The starting design is a 94-residue helical minibinder that sits against an ASCH domain-containing protein from Bacteroidales. Its fourth helix, helped by the first, meets a target surface made mostly of loops.

Target sequence: MVTIRESDKIIFVNIKNSYEALRNNDRSNPLYRDSVYNCTIKYWRIANEKASAATHILGCYKGKVIEVVRIKSVSSVPSGEYAGRKIFEGIEERQSPYMGLDIRELFDRLANFNTKYWNF

Starting binder: SQAEREAFARVVQAVRSYLRYLEGQPDSPELRRLRRRVRRLLERLERAGATAGGRAVLEEVMAALAEADKEDKGEDAFDQRAHIRRQYRELLAQ

Structure prediction before any mutation:
Amino acid sequence: MVTIRESDKIIFVNIKNSYEALRNNDRSNPLYRDSVYNCTIKYWRIANEKASAATHILGCYKGKVIEVVRIKSVSSVPSGEYAGRKIFEGIEERQSPYMGLDIRELFDRLANFNTKYWNF
Amino acid sequence: SQAEREAFARVVQAVRSYLRYLEGQPDSPELRRLRRRVRRLLERLERAGATAGGRAVLEEVMAALAEADKEDKGEDAFDQRAHIRRQYRELLAQ
């Protein structure tokens, strides 16, 4: 069982819909992103305090972590319908012990989540 | 014009994307009603094409989106509806 380091402030994001768009090559879908990385890092409605404190953003599909990004910078979409949503640029950590983590073991009620926070 | 037909086709594609999104969501009475309404509107759009009739159906689509905004606050659902609205604005600019 993977133990999350107490220094890691983690945002878990549900990438189901964007990831399925990617897998189906559904480029006309506005949720389409051209990689699991891009599905994971953008475009999230996350409060400034949490966004600036976060150390990792983890993409989740069907309750399991399928992408781990160590955050290096955070920016906001400046205008348009997505204004204020966050982009979390960083380093993919494909060897992370967090890959494959079953977050249903961490949260009691997980149905249809957008974001979940750990160690904040 | 050709530009107009292409812009109309992009709106239709955006509506089709929204229907596919709705079909992938957990079932509920509210969702089933919304799916049926969007499906019927899409069929009417496809039949009418880039005509005055098709534009009238798009007005009904915009009304359906406004009602859906009140009932479904999810970010992914919002993104689908925003995409339709963006394509519609581009059509109106033709």

All structures and binding effects described here are computed, not measured. Each variant is built on the current lead, the best design so far, and compared with it.

Binder Asp79, in helix 4, forms a salt bridge with target Arg85 and rests against target Leu31 and Tyr82. Does p.Asp79Trp improve affinity? No, predicted affinity drops sharply. No reliable bound arrangement emerges, probably because the indole adds bulk while removing the charge that pairs with the arginine.

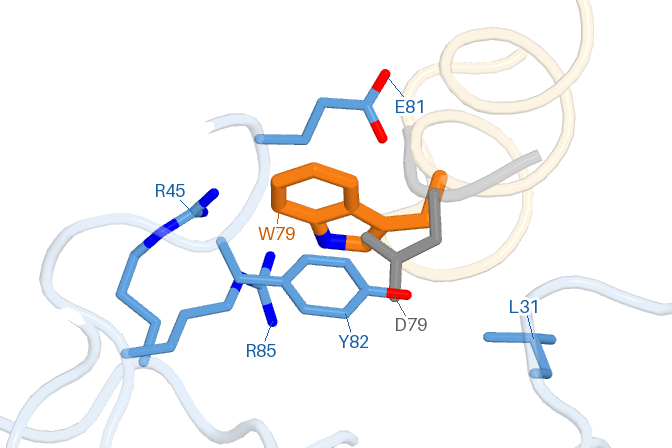
The p.Asp79Trp site, with the old side chain gray, the new one orange and target residues, including Leu31, Tyr82 and Arg85, blue. Throughout, dashed lines are the polar contacts of just the one model drawn; the discussion ignores those that don't recur across predictions.

How would you rate p.Asp79Tyr, which replaces the same salt-bridging aspartate? Most likely very harmful to predicted binding. The binder's placement becomes uncertain, suggesting that a ring with a hydroxyl cannot stand in for a carboxylate.

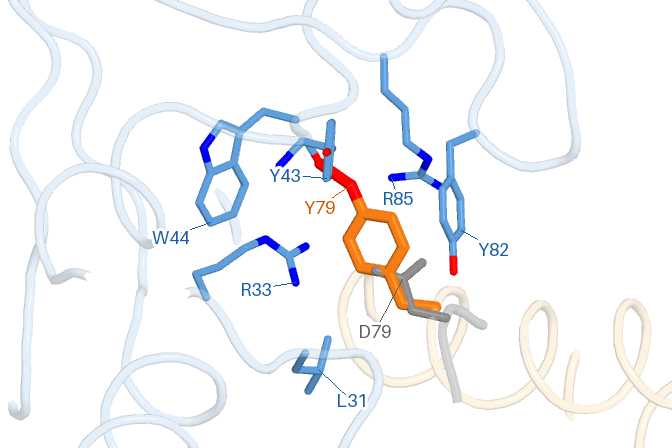
The p.Asp79Tyr site near target Leu31, Tyr82 and Arg85.

Further along helix 4, binder Arg86 pairs with target Glu81. What happens with p.Arg86Gly? Predicted binding falls steeply, leaving no convincing complex. Glycine gives up the salt bridge and may also loosen the helix.

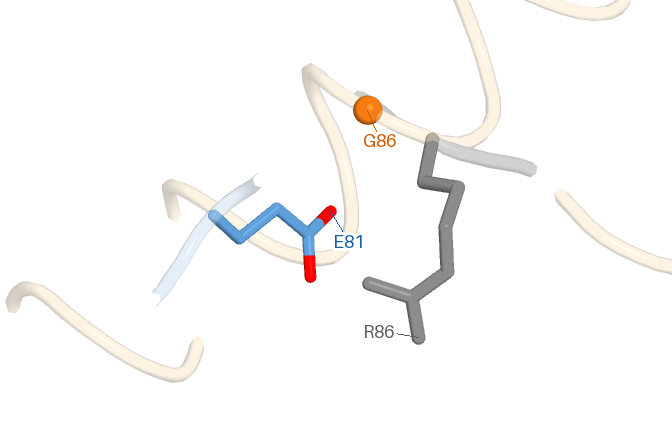
The p.Arg86Gly site with target Glu81.

Binder Asp76, also in helix 4, hydrogen-bonds to target Asn17 and lies against target Leu31. Is p.Asp76Trp likely to strengthen binding? No, it is predicted to weaken it greatly. The binder finds no clear seat, perhaps because tryptophan is too large for this polar contact.

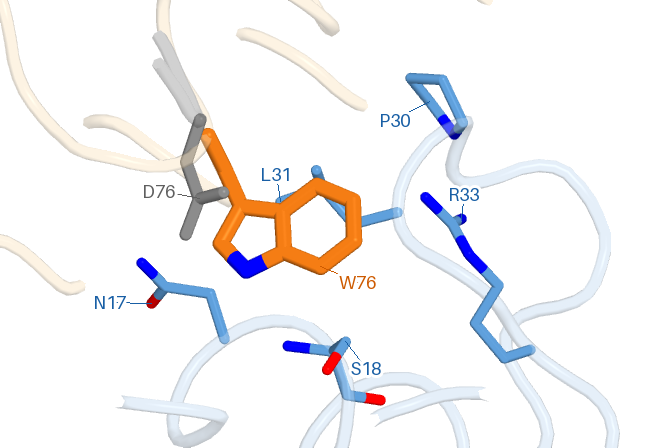
The p.Asp76Trp variant laid onto the earlier pose, near target Asn17, Pro30 and Leu31.

Binder Glu4, in helix 1, has no lasting contact with the target. Would p.Glu4Ala be preferred over the current lead? No, the two are predicted to bind about equally. Alanine makes no steady contact either, and the starting design stays.

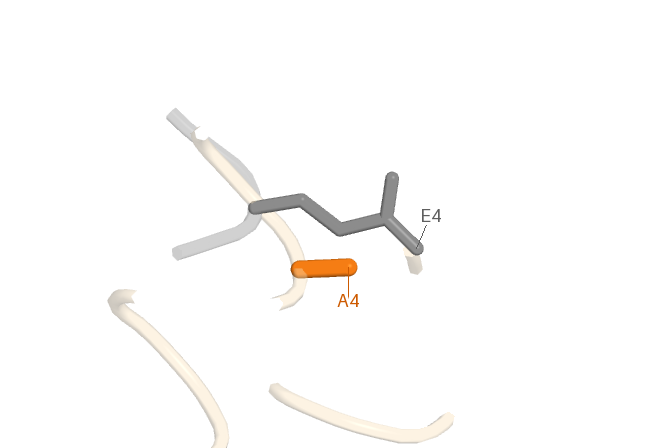
The p.Glu4Ala site, with no target residue close enough to draw.

Binder Gly74, in the loop before helix 4, also lacks a steady partner. Does p.Gly74Asn improve affinity? Yes, predicted affinity improves, and this becomes the current lead. Asn74 hydrogen-bonds to the backbone and side chain of target Asn112, while binder Glu75 gains a backbone hydrogen bond with target Asn114. These bonds seem to outweigh the lost packing between binder Tyr21 and target Leu31.

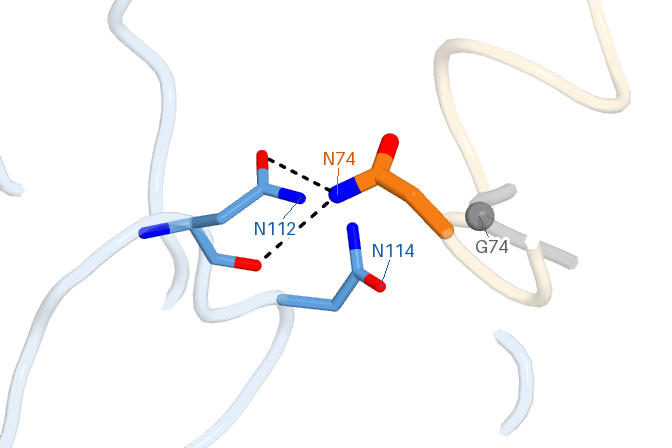
The p.Gly74Asn site with target Asn112 and Asn114.

In helix 4, binder Glu75 contacts target Arg45 and Asn114, and binder His83 leans on target Pro30. How would you rate p.Glu75Leu with p.His83Arg? Very harmful, by prediction, with no dependable pose. Removing an acid beside an arginine could hurt, as could disturbing the proline contact, but the effects cannot be separated.

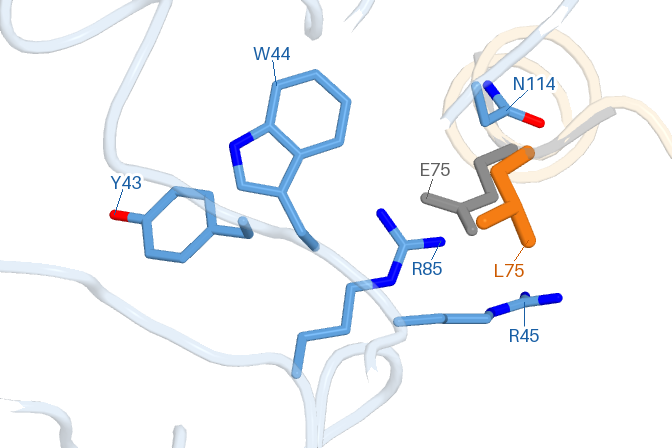
The p.Glu75Leu site, with the variant laid onto the earlier pose, near target Arg45 and Asn114.

Binder Phe78, in helix 4, only grazes target Arg45, Glu81 and Arg85. What happens with p.Phe78Trp? Predicted binding decreases. Tryptophan brushes only Arg85, although binder Tyr21 regains target Leu31. The larger ring may suit this charged edge poorly.

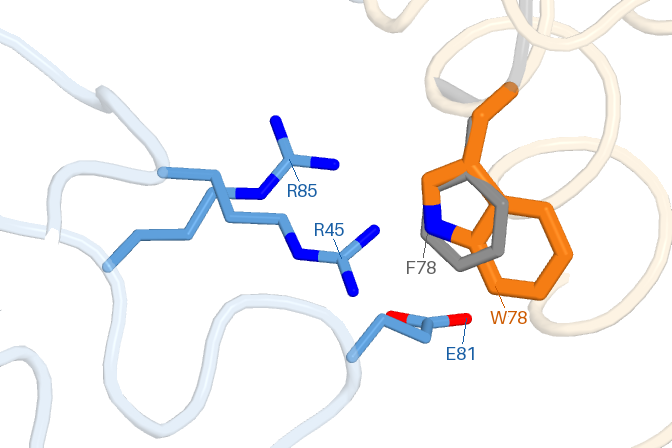
The p.Phe78Trp site with target Arg45, Glu81 and Arg85.

Is p.Phe78Pro, at that same lightly engaged position, likely to strengthen binding? No, modelled binding is far weaker, and no trustworthy complex results. Proline probably distorts the helix that carries most of the interface.

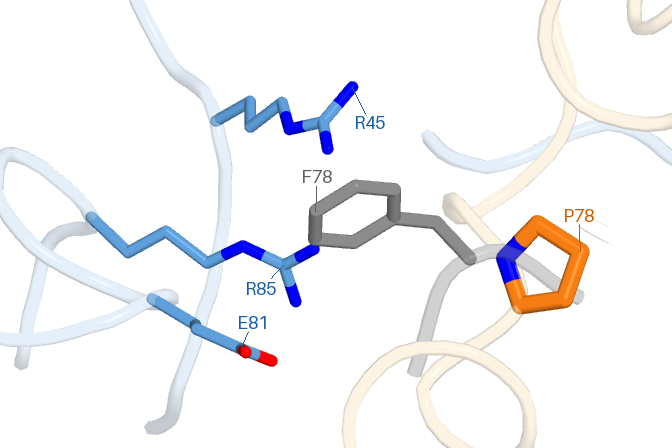
The p.Phe78Pro variant laid onto the earlier pose, with target Arg45, Glu81 and Arg85.

Would p.Phe78Glu, putting an acid where the ring skims those charges, be preferred? No, neither design is predicted to bind appreciably better, so phenylalanine stays. Glu78 forms a salt bridge with target Arg45 and binder Arg86 settles against target Glu81, but binder Asp79 loses target Tyr82. The gains and loss may cancel.

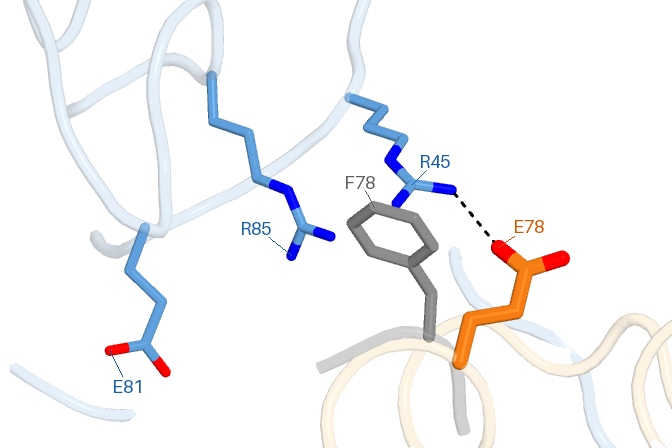
The p.Phe78Glu site with target Arg45, Glu81 and Arg85.

Binder Gln80, in helix 4, hydrogen-bonds to target Asn29 and touches target Pro30. Does p.Gln80Leu improve affinity? Yes, computed affinity rises, and Leu80 joins Asn74 in the current lead. Leucine nestles against target Pro30 and Leu31. Covering this nonpolar patch apparently repays both the lost hydrogen bond and binder Asp79's lost packing against target Leu31 and Tyr82.

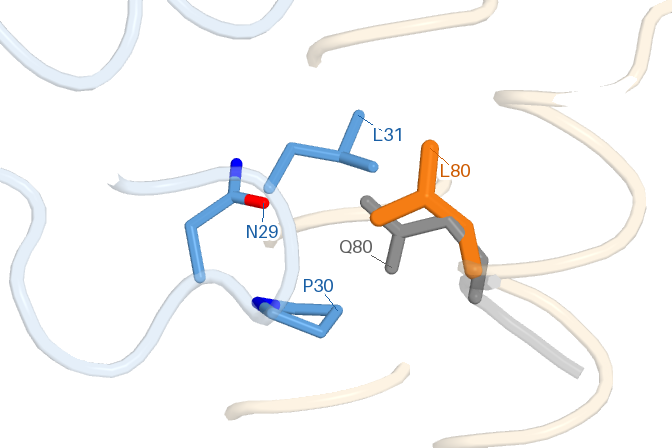
The p.Gln80Leu site with target Asn29, Pro30 and Leu31.

With binder Leu80 on that patch, how would you rate p.Leu80Tyr? It is predicted to be severely harmful. The binder no longer docks convincingly, perhaps because a long, rigid ring cannot fit where glutamine and leucine do.

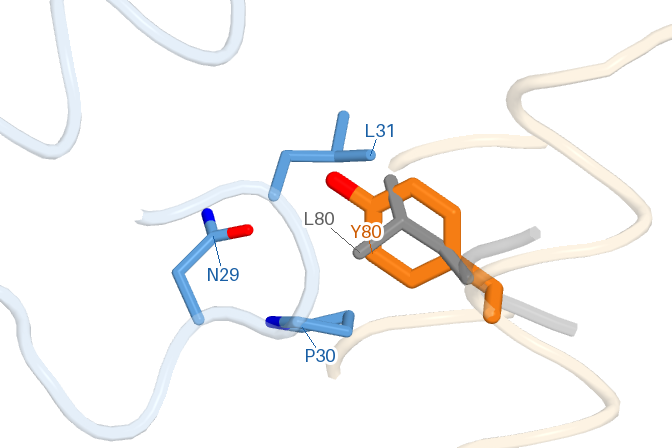
The p.Leu80Tyr site with target Asn29, Pro30 and Leu31.

The binder's own Leu31, in helix 2, has no steady target contact, and its Phe78 now just brushes target Arg45. What happens with p.Leu31Met plus p.Phe78Gln? Predicted binding increases, and both substitutions are carried forward. Met31 has no steady partner and Gln78 only skims Arg45, so the contacts do not explain the gain, and neither substitution can be credited alone.

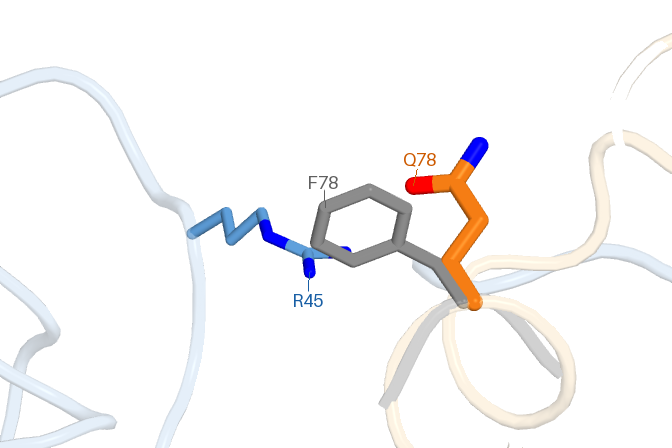
The p.Phe78Gln site with target Arg45.

Binder Asp79 now forms salt bridges with target Arg45 and Arg85. Is p.Asp79Ser likely to strengthen binding? No, it is expected to weaken it. Serine hydrogen-bonds to Arg85, but a neutral hydroxyl is probably a poorer partner for these arginines than an acid.

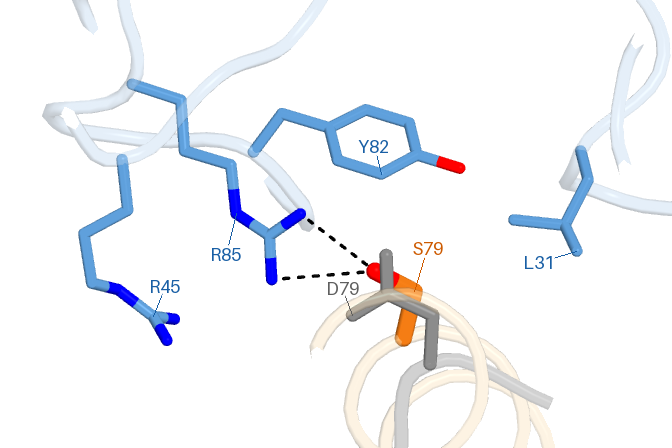
The p.Asp79Ser site near target Arg45 and Arg85.

Binder Tyr21, in helix 1, lies against target Asn17. Would p.Tyr21Thr be preferred? No, the current lead is predicted to bind better. Threonine scarcely reaches target Asn17 and Leu31, and binder Gln13 loses its hydrogen bond to target Ser28. New packing of binder Pro26 against target Ala111 and Asn112 apparently fails to compensate.

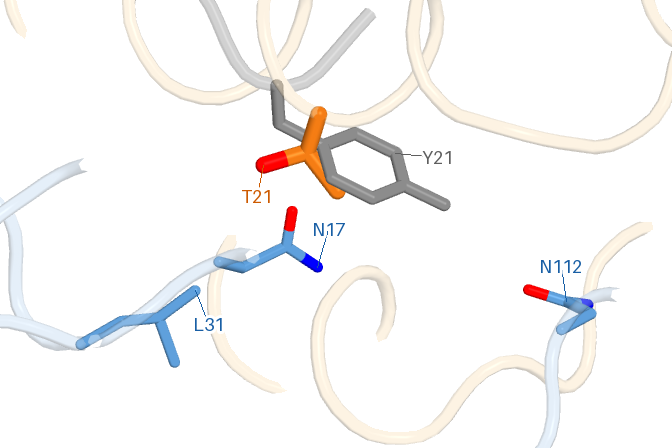
The p.Tyr21Thr site with target Asn17, Leu31 and Asn112.

Binder Asp72, in a loop, grazes target Asn112, while binder Arg86 packs and pairs with target Glu81. Does p.Asp72His with p.Arg86Asn improve affinity? No, predicted affinity drops. His72 has no steady contact, Asn86 hardly reaches Glu81, and binder Asn74 loses its packing and side-chain hydrogen bond with Asn112. Either substitution could be responsible.

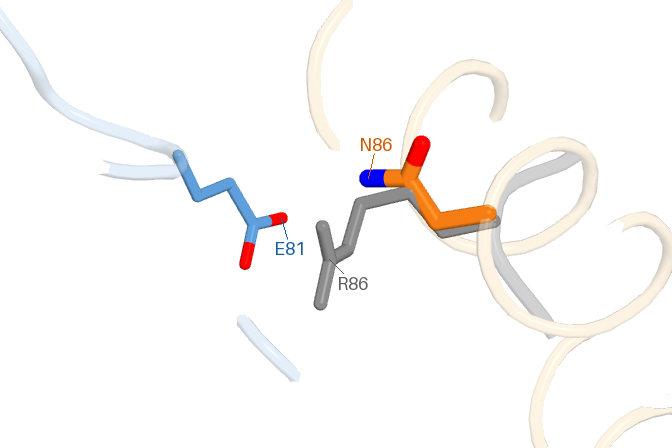
The p.Arg86Asn site with target Glu81.

Binder Tyr21 meets target Asn17, and binder Asp79 bridges target Arg45 and Arg85. How would you rate p.Tyr21Gln with p.Asp79Lys? Very damaging to predicted binding, with no settled pose. The arginines plausibly repel lysine, though losing the tyrosine ring may contribute.

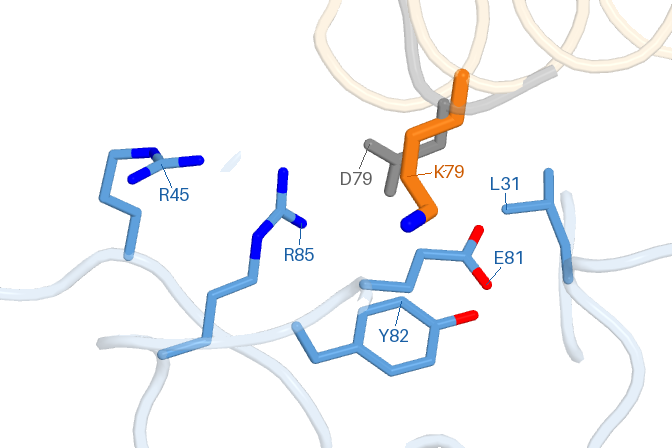
The p.Asp79Lys site near target Arg45, Glu81 and Arg85.

Binder Asp76 engages target Asn17 and Leu31, a helical turn from Asp79 and its salt bridges. What happens with p.Asp76Leu plus p.Asp79Ile? Computed binding falls drastically, and the complex is poorly defined. Nonpolar side chains can supply neither the hydrogen bond nor the charge pairing, and either loss may matter.

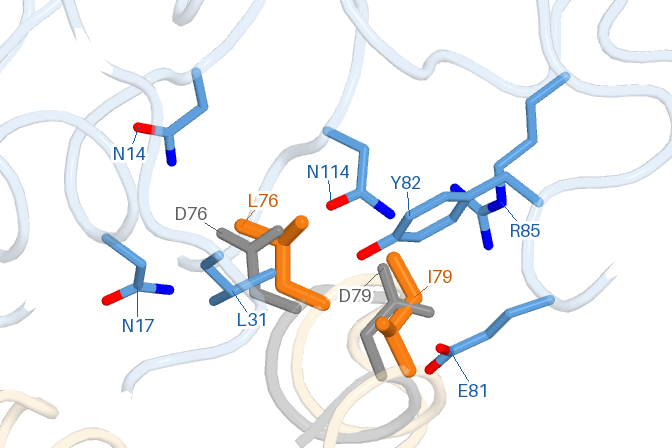
The p.Asp79Ile and p.Asp76Leu sites near target Asn17, Leu31 and Arg85.

Binder Tyr21 and Arg86 contact target Asn17 and Glu81, respectively. Is p.Tyr21Arg with p.Arg86Leu likely to strengthen binding? No, predicted binding is much weaker, and the binder cannot be placed reliably. Losing the ring and the salt bridge together is a plausible cause, though their shares are unknown.

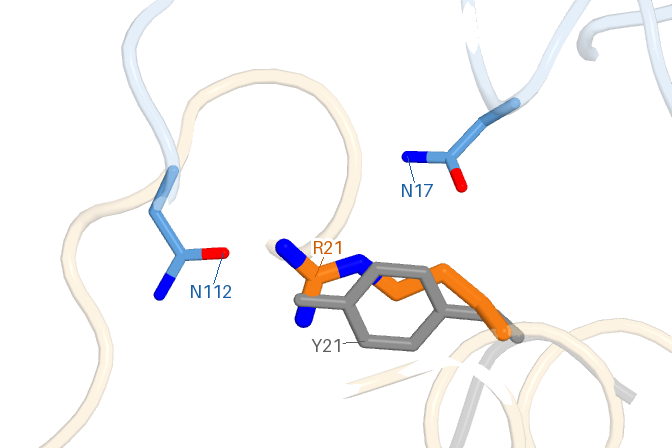
The p.Tyr21Arg site with target Asn17 and Asn112.

The best design overall carries p.Leu31Met, p.Gly74Asn, p.Phe78Gln and p.Gln80Leu. It has a confidently modelled interface and is predicted to bind far better than the starting design.

Final binder: SQAEREAFARVVQAVRSYLRYLEGQPDSPEMRRLRRRVRRLLERLERAGATAGGRAVLEEVMAALAEADKEDKNEDAQDLRAHIRRQYRELLAQ

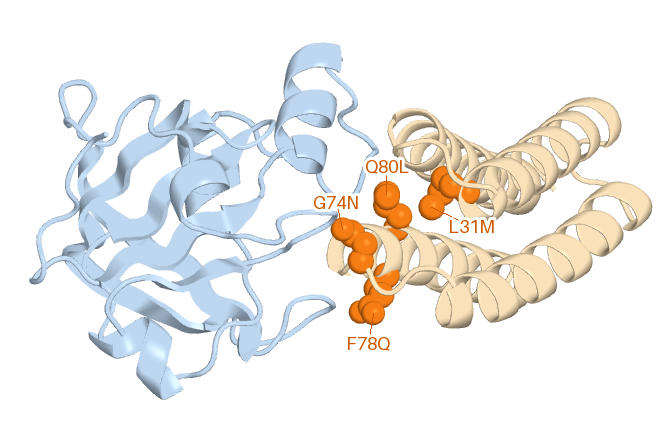
The final complex, with the target pale blue, the binder pale orange and side chains that differ from the start as orange spheres.

Against this target, the predictions favor an intact fourth helix with matched charges: binder Asp79 facing target Arg45 and Arg85, and binder Arg86 reaching target Glu81. They favor a small polar residue at binder position 76 and an aromatic ring at 21, both against target Asn17. The clearest gains come from a hydrogen-bonding amide at binder position 74, beside target Asn112, and a medium-sized aliphatic side chain at 80, over target Pro30 and Leu31. Binder Glu75 and His83 appear worth keeping, though they are changed only together. Binder position 78 accepts glutamate or, alongside Met31, glutamine.

The predictions disfavor large rings at binder positions 76, 79 and 80, tryptophan or proline at 78, and removal of the charge at 79 or 86.